# Reading a nanobody interface, mutation by mutation

The target is a TIGR02444 family protein from Hyphomicrobiales.

Target sequence: MSPLPAHPAWNFVTRLYAAPDVAPACMRLQRLYDIDVTLMLFCLWRGSVCEAPLAPHLPNLMATAATWRISAVLPIRQTRMWLKAESASDPTMEGLYQRVLTAEIECEQGELLALTQHAEALCEGISEGPFPAVMAANLSGYLHAAGIAPTEADRTDMALILTAARG

Starting nanobody, numbered sequentially along the chain: QVKLQESGGGLVQPGESLTLSCAVSVRSFSFFEMGWYRQAPGKQREMVASIYSPTNIYYLDSVKGRFTVSRDNTKNTVKLQMNSLKPEDTAIYYCNADHILLGLRFNYWGQGTQVTVSS

Here is the predicted structure of the unmutated complex.
Amino acid sequence: MSPLPAHPAWNFVTRLYAAPDVAPACMRLQRLYDIDVTLMLFCLWRGSVCEAPLAPHLPNLMATAATWRISAVLPIRQTRMWLKAESASDPTMEGLYQRVLTAEIECEQGELLALTQHAEALCEGISEGPFPAVMAANLSGYLHAAGIAPTEADRTDMALILTAARG
Amino acid sequence: QVKLQESGGGLVQPGESLTLSCAVSVRSFSFFEMGWYRQAPGKQREMVASIYSPTNIYYLDSVKGRFTVSRDNTKNTVKLQMNSLKPEDTAIYYCNADHILLGLRFNYWGQGTQVTVSS
Repeated sequence: MSPLPAHPAWNFVTRLYAAPDVAPACMRLQRLYDIDVTLMLFCLWRGSVCEAPLAPHLPNLMATAATWRISAVLPIRQTRMWLKAESASDPTMEGLYQRVLTAEIECEQGELLALTQHAEALCEGISEGPFPAVMAANLSGYLHAAGIAPTEADRTDMALILTAARG
Repeated sequence: QVKLQESGGGLVQPGESLTLSCAVSVRSFSFFEMGWYRQAPGKQREMVASIYSPTNIYYLDSVKGRFTVSRDNTKNTVKLQMNSLKPEDTAIYYCNADHILLGLRFNYWGQGTQVTVSS
């Protein structure tokens, strides 16, 4: 059982990442531009529940995400990768590997929860959604805030992700 | 469809070298942890080497210093350079691609290539 509170954003981003073609599209964008996939998918979730644009709040959200990645997510992922190798030659380490993998996932949940706390304050109450135009604008806005002018290939990947997010 | 294709196996004498190669048909290859595993007759499969990045490389103790894993993210290939081969290195060698994010795992295996080091 996760020690973290349940949140609809987590269900949304995990379902979205699991959708056909979405993970490869996210990975390509991350490889090219070093974007934070959790934050990128969060931007889509926010457009599914809130009509207000996310762009004015992106600097704070990007700083929050960066802090979580640097301080928690990337370090524990490194530890998990090391333990995967150790557990391959020592079966007694398998349990420790699994616990660290679980903690890595929970750090990703923690990052997402921190992002939701900013977003919920900025869009008081649950709006009736989804707002597809806002989802698209939030995704495009995040890429531009990250310094990216999308190429045709980038727009193809963005379209794949948006299509999956709608439904 | 994801496909991993190993090549470079064969029969060699002790002390000789072989290079295994794995061609991977997966989009966004660079985000996969790539690994070489081996399984000798009657033994459990064991990880021989893995590579995520130049600073994230692991080796089985018995091959450390003799084997080198590398990857080329532009060609979607991973290689295992095997030097100073010993009869105990005889096994089927398997390529593995593994990616985990947001609690989701994408894990793929090749069909294997035989390496035989005669005594």

Every structure here is computed, and every binding outcome is inferred from those models rather than measured.

## Contacts across the three CDRs

With F32W installed in CDR1, the binder is predicted to be far inferior to the starting sequence, our working design. Phe32 rests against the target's Met27, and the larger tryptophan does the same, while the binder's Leu102 picks up target Val13. These contacts do not explain the drop. Phe32 stays.

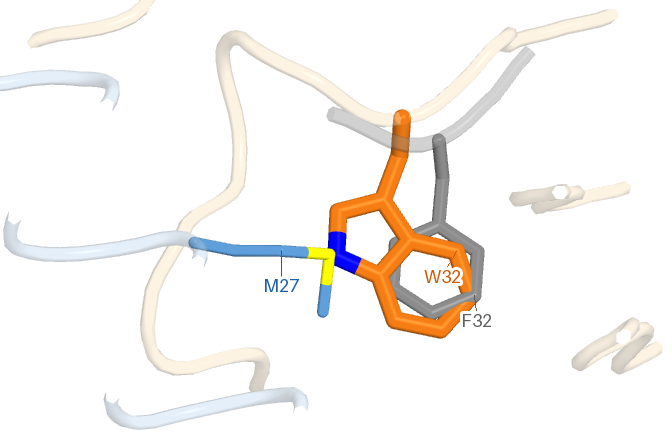
F32W beside target Met27, with the old side chain in gray, the new one in orange and target residues in blue. These views use one predicted model apiece and draw its polar contacts as dashes; the description keeps to bonds found in a majority of the models.

Swap in G103I, in CDR3, and the binder ends up much weaker in the prediction. Gly103 only grazes the target's Ile105 and Glu108, and the isoleucine variant cannot be placed reliably on the target. Glycine permits backbone angles that a branched residue resists, so the loop may need its flexibility or small size. We keep it.

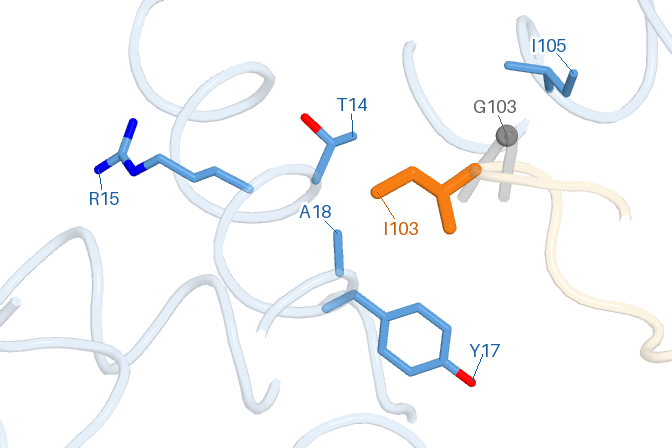
G103I laid onto the earlier design's pose, with target Thr14, Arg15, Tyr17, Ala18 and Ile105.

If the binder takes on E33T in CDR1 and N56Y in CDR2, its engagement will likely be severely impaired. Glu33 forms salt bridges with the target's Arg80 and Lys84 and lies against Met81; threonine holds no lasting contact. The binder's Asp98 also loses its bridge to Lys84. Asn56 skims target Gln78 and Met81, and tyrosine skims only Gln78. Lost charge pairing is a plausible cause, but the mutations are not tested separately, and both are discarded.

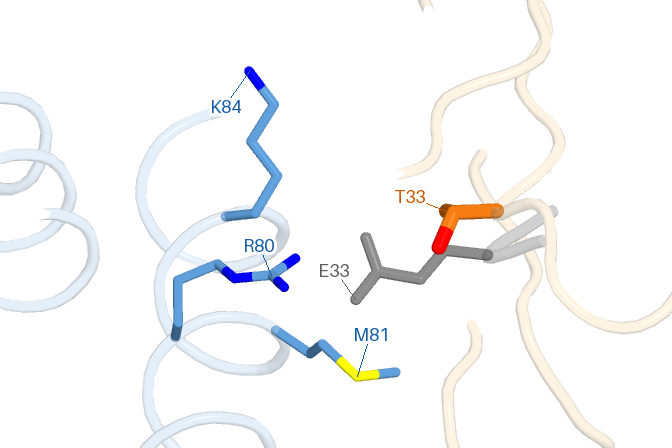
E33T with target Arg80, Met81 and Lys84.

With S28T installed in CDR1, the binder is expected to be about equivalent. Ser28 hydrogen-bonds to the backbone of the target's Pro24 and Arg28 and touches Met27. Threonine, with its extra methyl group, leans on those residues without the hydrogen bonds, and the binder's Arg27 leaves Pro24. Packing may compensate for the lost bonds. The working design retains serine.

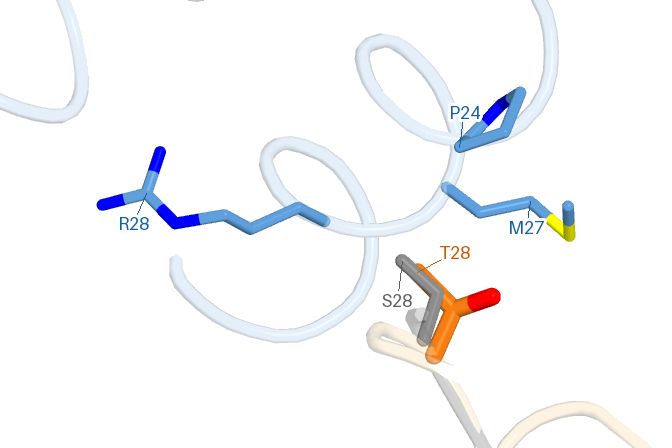
S28T with target Pro24, Met27 and Arg28.

## CDR3 around the target's Tyr17

Swap in L101P and the binder ends up far weaker in the model. Its Leu101 nestles against the target's Tyr17 and Val37, whereas the proline variant has no trustworthy bound position. Proline restricts the backbone and removes its amide hydrogen, which may distort the loop. The mutation is dropped.

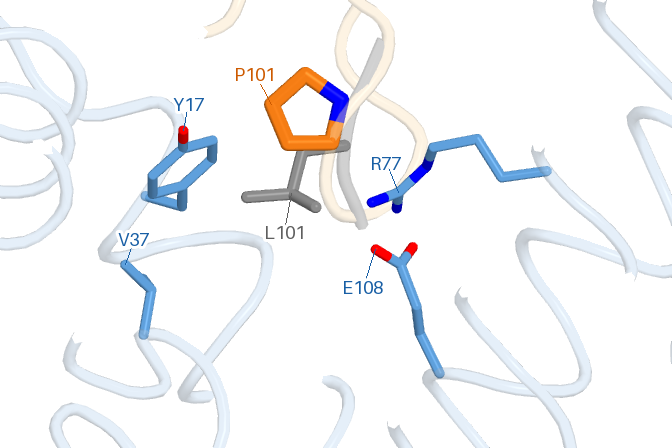
L101P with target Tyr17, Val37, Arg77 and Glu108.

If the binder takes on F106M, its engagement will likely be enhanced. Phe106 lies against the target's Tyr17 and Ala23, while methionine merely brushes Ala23. Reduced contact does not itself explain a gain, though a flexible side chain may let the loop settle more comfortably than a rigid ring does. F106M enters the working design.

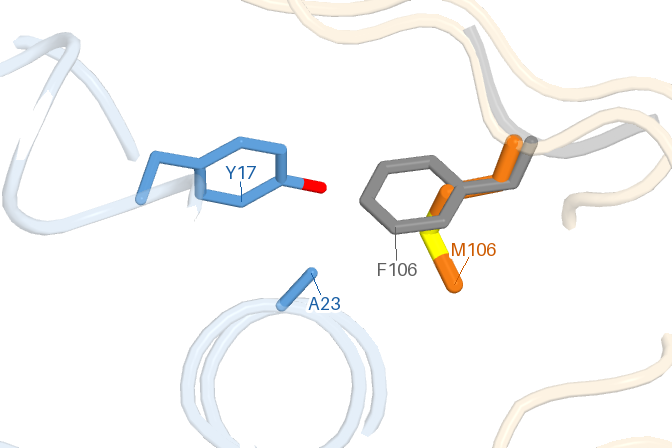
F106M with target Tyr17 and Ala23.

With L102P installed, the binder is predicted to be greatly inferior. Leu102 sits against the target's Trp10, Tyr17 and Thr38, and its backbone hydrogen-bonds to Glu108. Proline touches Trp10, Val37, Thr38 and Glu108, but the backbone bond moves to Tyr17, as might happen when the amide hydrogen disappears. Some contacts appear elsewhere, while the binder's Glu33 loses Arg80, Tyr52 loses Met81 and Leu101 loses Val37. The disturbance seems to spread across the interface, and leucine stays.

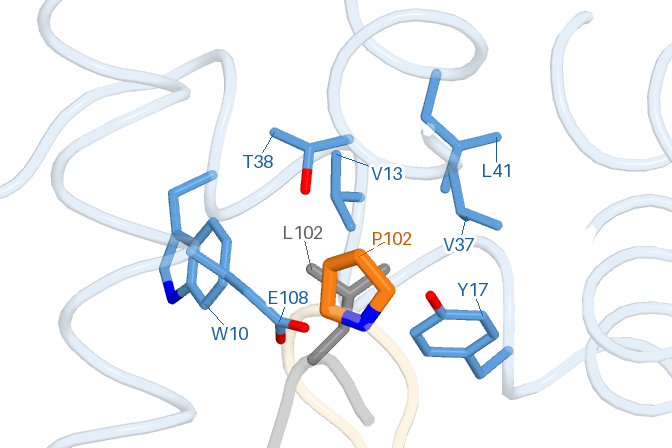
L102P with target Trp10, Val13, Tyr17, Val37, Thr38, Leu41 and Glu108.

Swap in L102R and the binder ends up with much weaker predicted binding. In place of leucine's fit against target Trp10, Tyr17 and Thr38, we get a complex too uncertain to read. A long, charged side chain probably suits this largely aromatic pocket poorly, even with Glu108 nearby. Leu102 again remains.

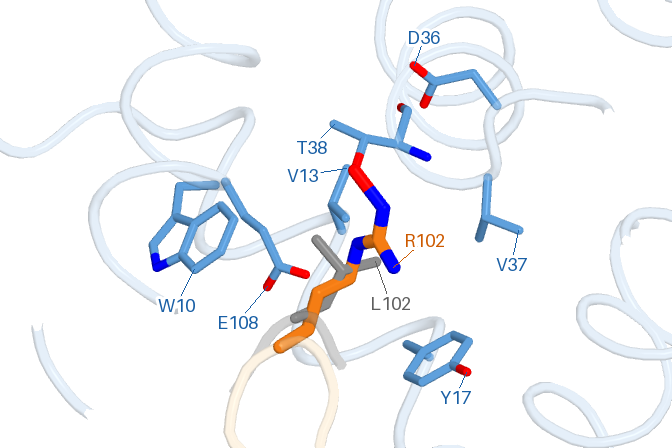
L102R with target Trp10, Val13, Tyr17, Asp36, Val37, Thr38 and Glu108.

## Binder positions 30 and 101

If the binder takes on S30P in CDR1, its engagement will likely be preserved. Ser30 makes only glancing contact with the target's Arg31, and the proline ring sits more fully against it. This stretch of backbone apparently tolerates proline, but the closer contact brings no clear benefit, so serine is kept.

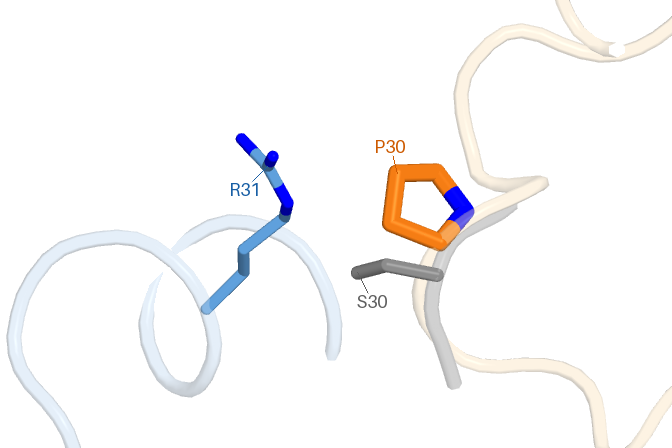
S30P with target Arg31.

With L101F installed, the binder is modelled as roughly equivalent. Phenylalanine keeps leucine's contacts with the target's Tyr17 and Val37 and extends to Met27, Arg77 and Glu108. Meanwhile, the binder's Leu102 loses target Thr38, and its Arg105 loses a hydrogen bond to target Tyr97. There seems to be room for a ring, with gains and losses perhaps cancelling. The working design is unchanged.

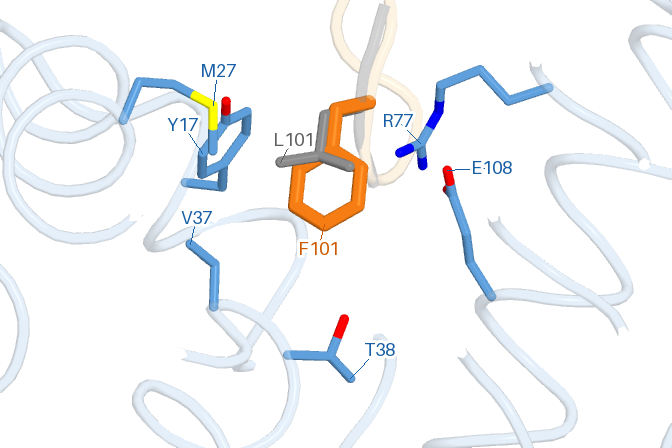
L101F with target Tyr17, Met27, Val37, Thr38, Arg77 and Glu108.

Swap in L101R and the binder ends up stronger in the prediction. Arginine gives up the target's Val37 but stays against Tyr17, hydrogen-bonds to Gln30 and forms a salt bridge with Glu108, despite approaching the like-charged Arg77. Elsewhere, the binder's Tyr58 gains target Trp82, and Leu102 loses Thr38. The site appears to suit a long side chain that offers both a hydrocarbon stem and a polar tip. L101R is carried forward.

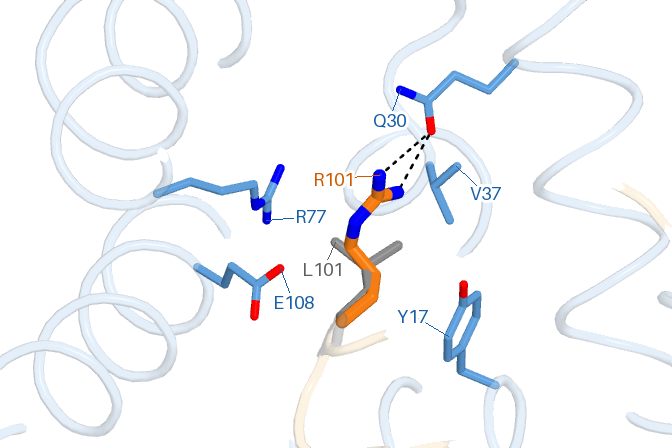
L101R with target Tyr17, Gln30, Val37, Arg77 and Glu108.

## The target's charged and nonpolar surfaces

If the binder takes on E33D together with S50D in CDR2, its engagement will likely be impaired. Aspartate at 33 keeps the bridge to the target's Lys84 but loses Arg80 and Met81. Position 50 trades a faint contact with target Ala85 for a faint one with Lys84. The binder's Asn56 also loses a hydrogen bond to Gln78, and Tyr58 loses Trp82. Reach may matter as well as charge, since aspartate is shorter than glutamate, although either mutation could be responsible. Neither is kept.

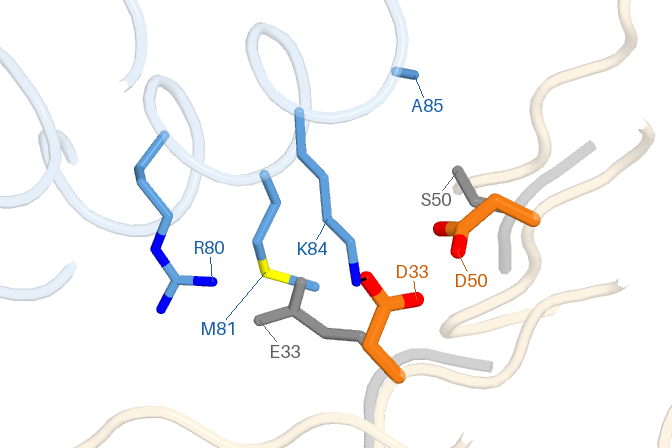
E33D and S50D with target Arg80, Met81, Lys84 and Ala85.

With S28L in CDR1 and R105K in CDR3 installed, the binder is expected to be inferior. Leucine contacts the target's Pro24, Met27 and Arg28 but cannot make serine's hydrogen bond to the Arg28 backbone. The binder's neighboring Arg27 moves away from that arginine and loses its salt bridge to target Asp157. Arg105 hydrogen-bonds to target Tyr97, close to the like-charged Lys84; lysine only skims target Leu101 and Ile105. The lost polar contacts may account for the decline, but we cannot divide the blame. Both mutations are set aside.

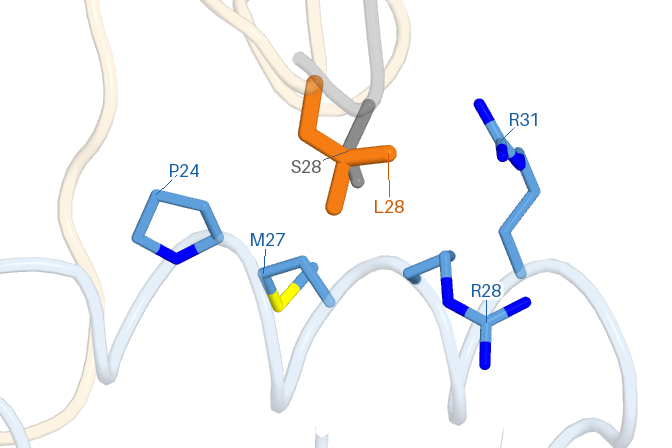
S28L with target Pro24, Met27, Arg28 and Arg31.

Swap in F31L and F32W together and the binder ends up stronger in the model. Leu31 preserves phenylalanine's contacts with the target's Met27, Gln30 and Arg31. Trp32 rests firmly on Met27, which Phe32 by now only grazes. The binder's Ser28 gains a hydrogen bond to Arg31 and Met106 settles against Ala23, while Asn56 loses its bond to Gln78. Both mutations join the working design.

Recall that F32W alone fares very poorly in the starting sequence. A smaller neighbor may make room for tryptophan, but CDR3 has also changed since then, so F31L cannot take sole credit.

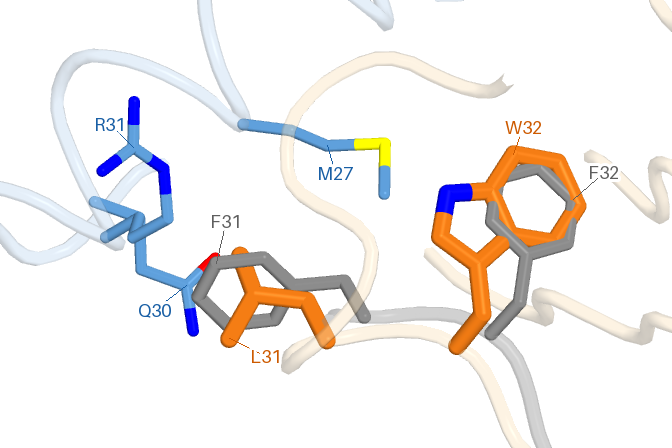
F31L and F32W with target Met27, Gln30 and Arg31.

If the binder takes on L31V in CDR1 and L104Y in CDR3, its engagement will likely be impaired. The shorter valine keeps the target's Met27 and Arg31 but no longer reaches Gln30. Tyrosine retains leucine's contacts with target Tyr17 and Ala18 and adds Ala23. The binder also loses Ser28's hydrogen bond to Arg31, Arg27's contact with Pro24 and framework Leu60's contact with Ser89. Valine may underfill its site, or tyrosine may shift the binder. Both leucines stay.

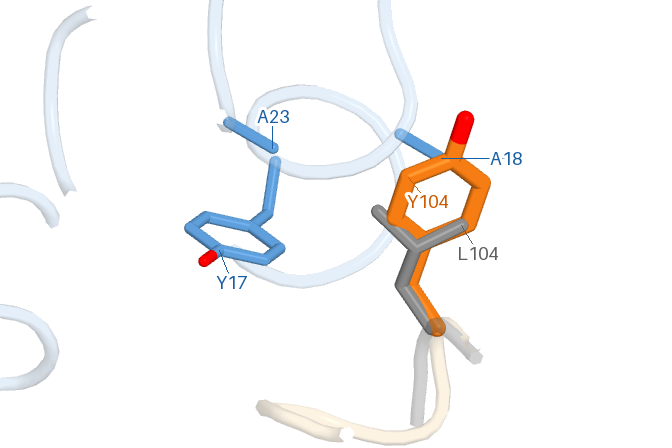
L104Y with target Tyr17, Ala18 and Ala23.

With R101Q installed, the binder is predicted to be about equivalent. In the current working design, Arg101 lies against the target's Tyr17 and near Arg77, without its earlier bonds to Gln30 and Glu108. Glutamine keeps the Tyr17 contact and hydrogen-bonds to Tyr17 and Gln30, while the binder's His99 loses its own bond to Tyr17 and Asn56 leaves Met81. Positive charge therefore seems dispensable here. With no clear gain, arginine remains.

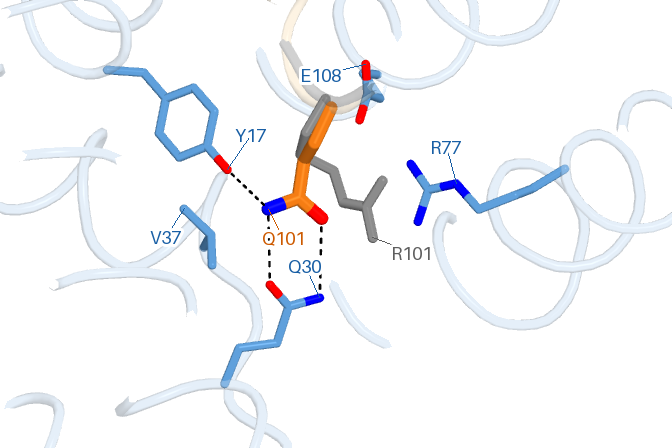
R101Q with target Tyr17, Gln30, Val37, Arg77 and Glu108.

## The interface as a whole

The best design carries F31L, F32W, L101R and F106M. Its interface is confidently modelled, and it is predicted to bind far better than the starting nanobody.

Final sequence: QVKLQESGGGLVQPGESLTLSCAVSVRSFSLWEMGWYRQAPGKQREMVASIYSPTNIYYLDSVKGRFTVSRDNTKNTVKLQMNSLKPEDTAIYYCNADHIRLGLRMNYWGQGTQVTVSS

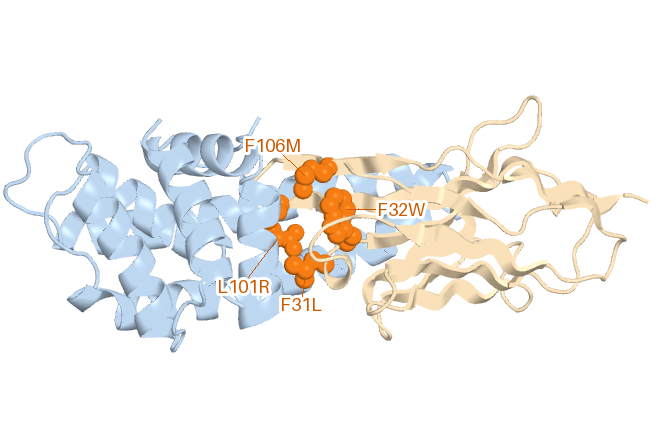
The final complex, with the target in pale blue, the binder in pale orange and side chains that differ from the start as orange spheres.

Around the target's Tyr17, the predictions favor a CDR3 with glycine at 103 and leucine at 102, which reaches Trp10 and bonds through its backbone to Glu108. Position 101 does best with a long polar residue, arginine or glutamine, and 106 prefers methionine to phenylalanine. The models argue against proline at 101 or 102, arginine at 102 and isoleucine at 103.

Along the target's Met27 and Arg31, they favor the hydrophobic CDR1 pair Leu31 and Trp32, though not tryptophan alone in the starting sequence. A small hydroxyl residue suits 28, and 30 accepts serine or proline. The binder's Arg27 pairs with target Asp157.

At the target's Arg80 and Lys84, they favor keeping the binder's acidic Glu33 and Asp98; both variants that shorten Glu33 fare worse, though each carries another mutation. Beside these charges, the binder's Tyr52, Tyr58 and framework Met47 and Leu60 cover the target from Met81 to Ser89. They are never varied, so their importance is inferred from contacts alone. Throughout, the predictions favor side chains that fit without disturbing neighboring interactions over those that simply touch more of the target.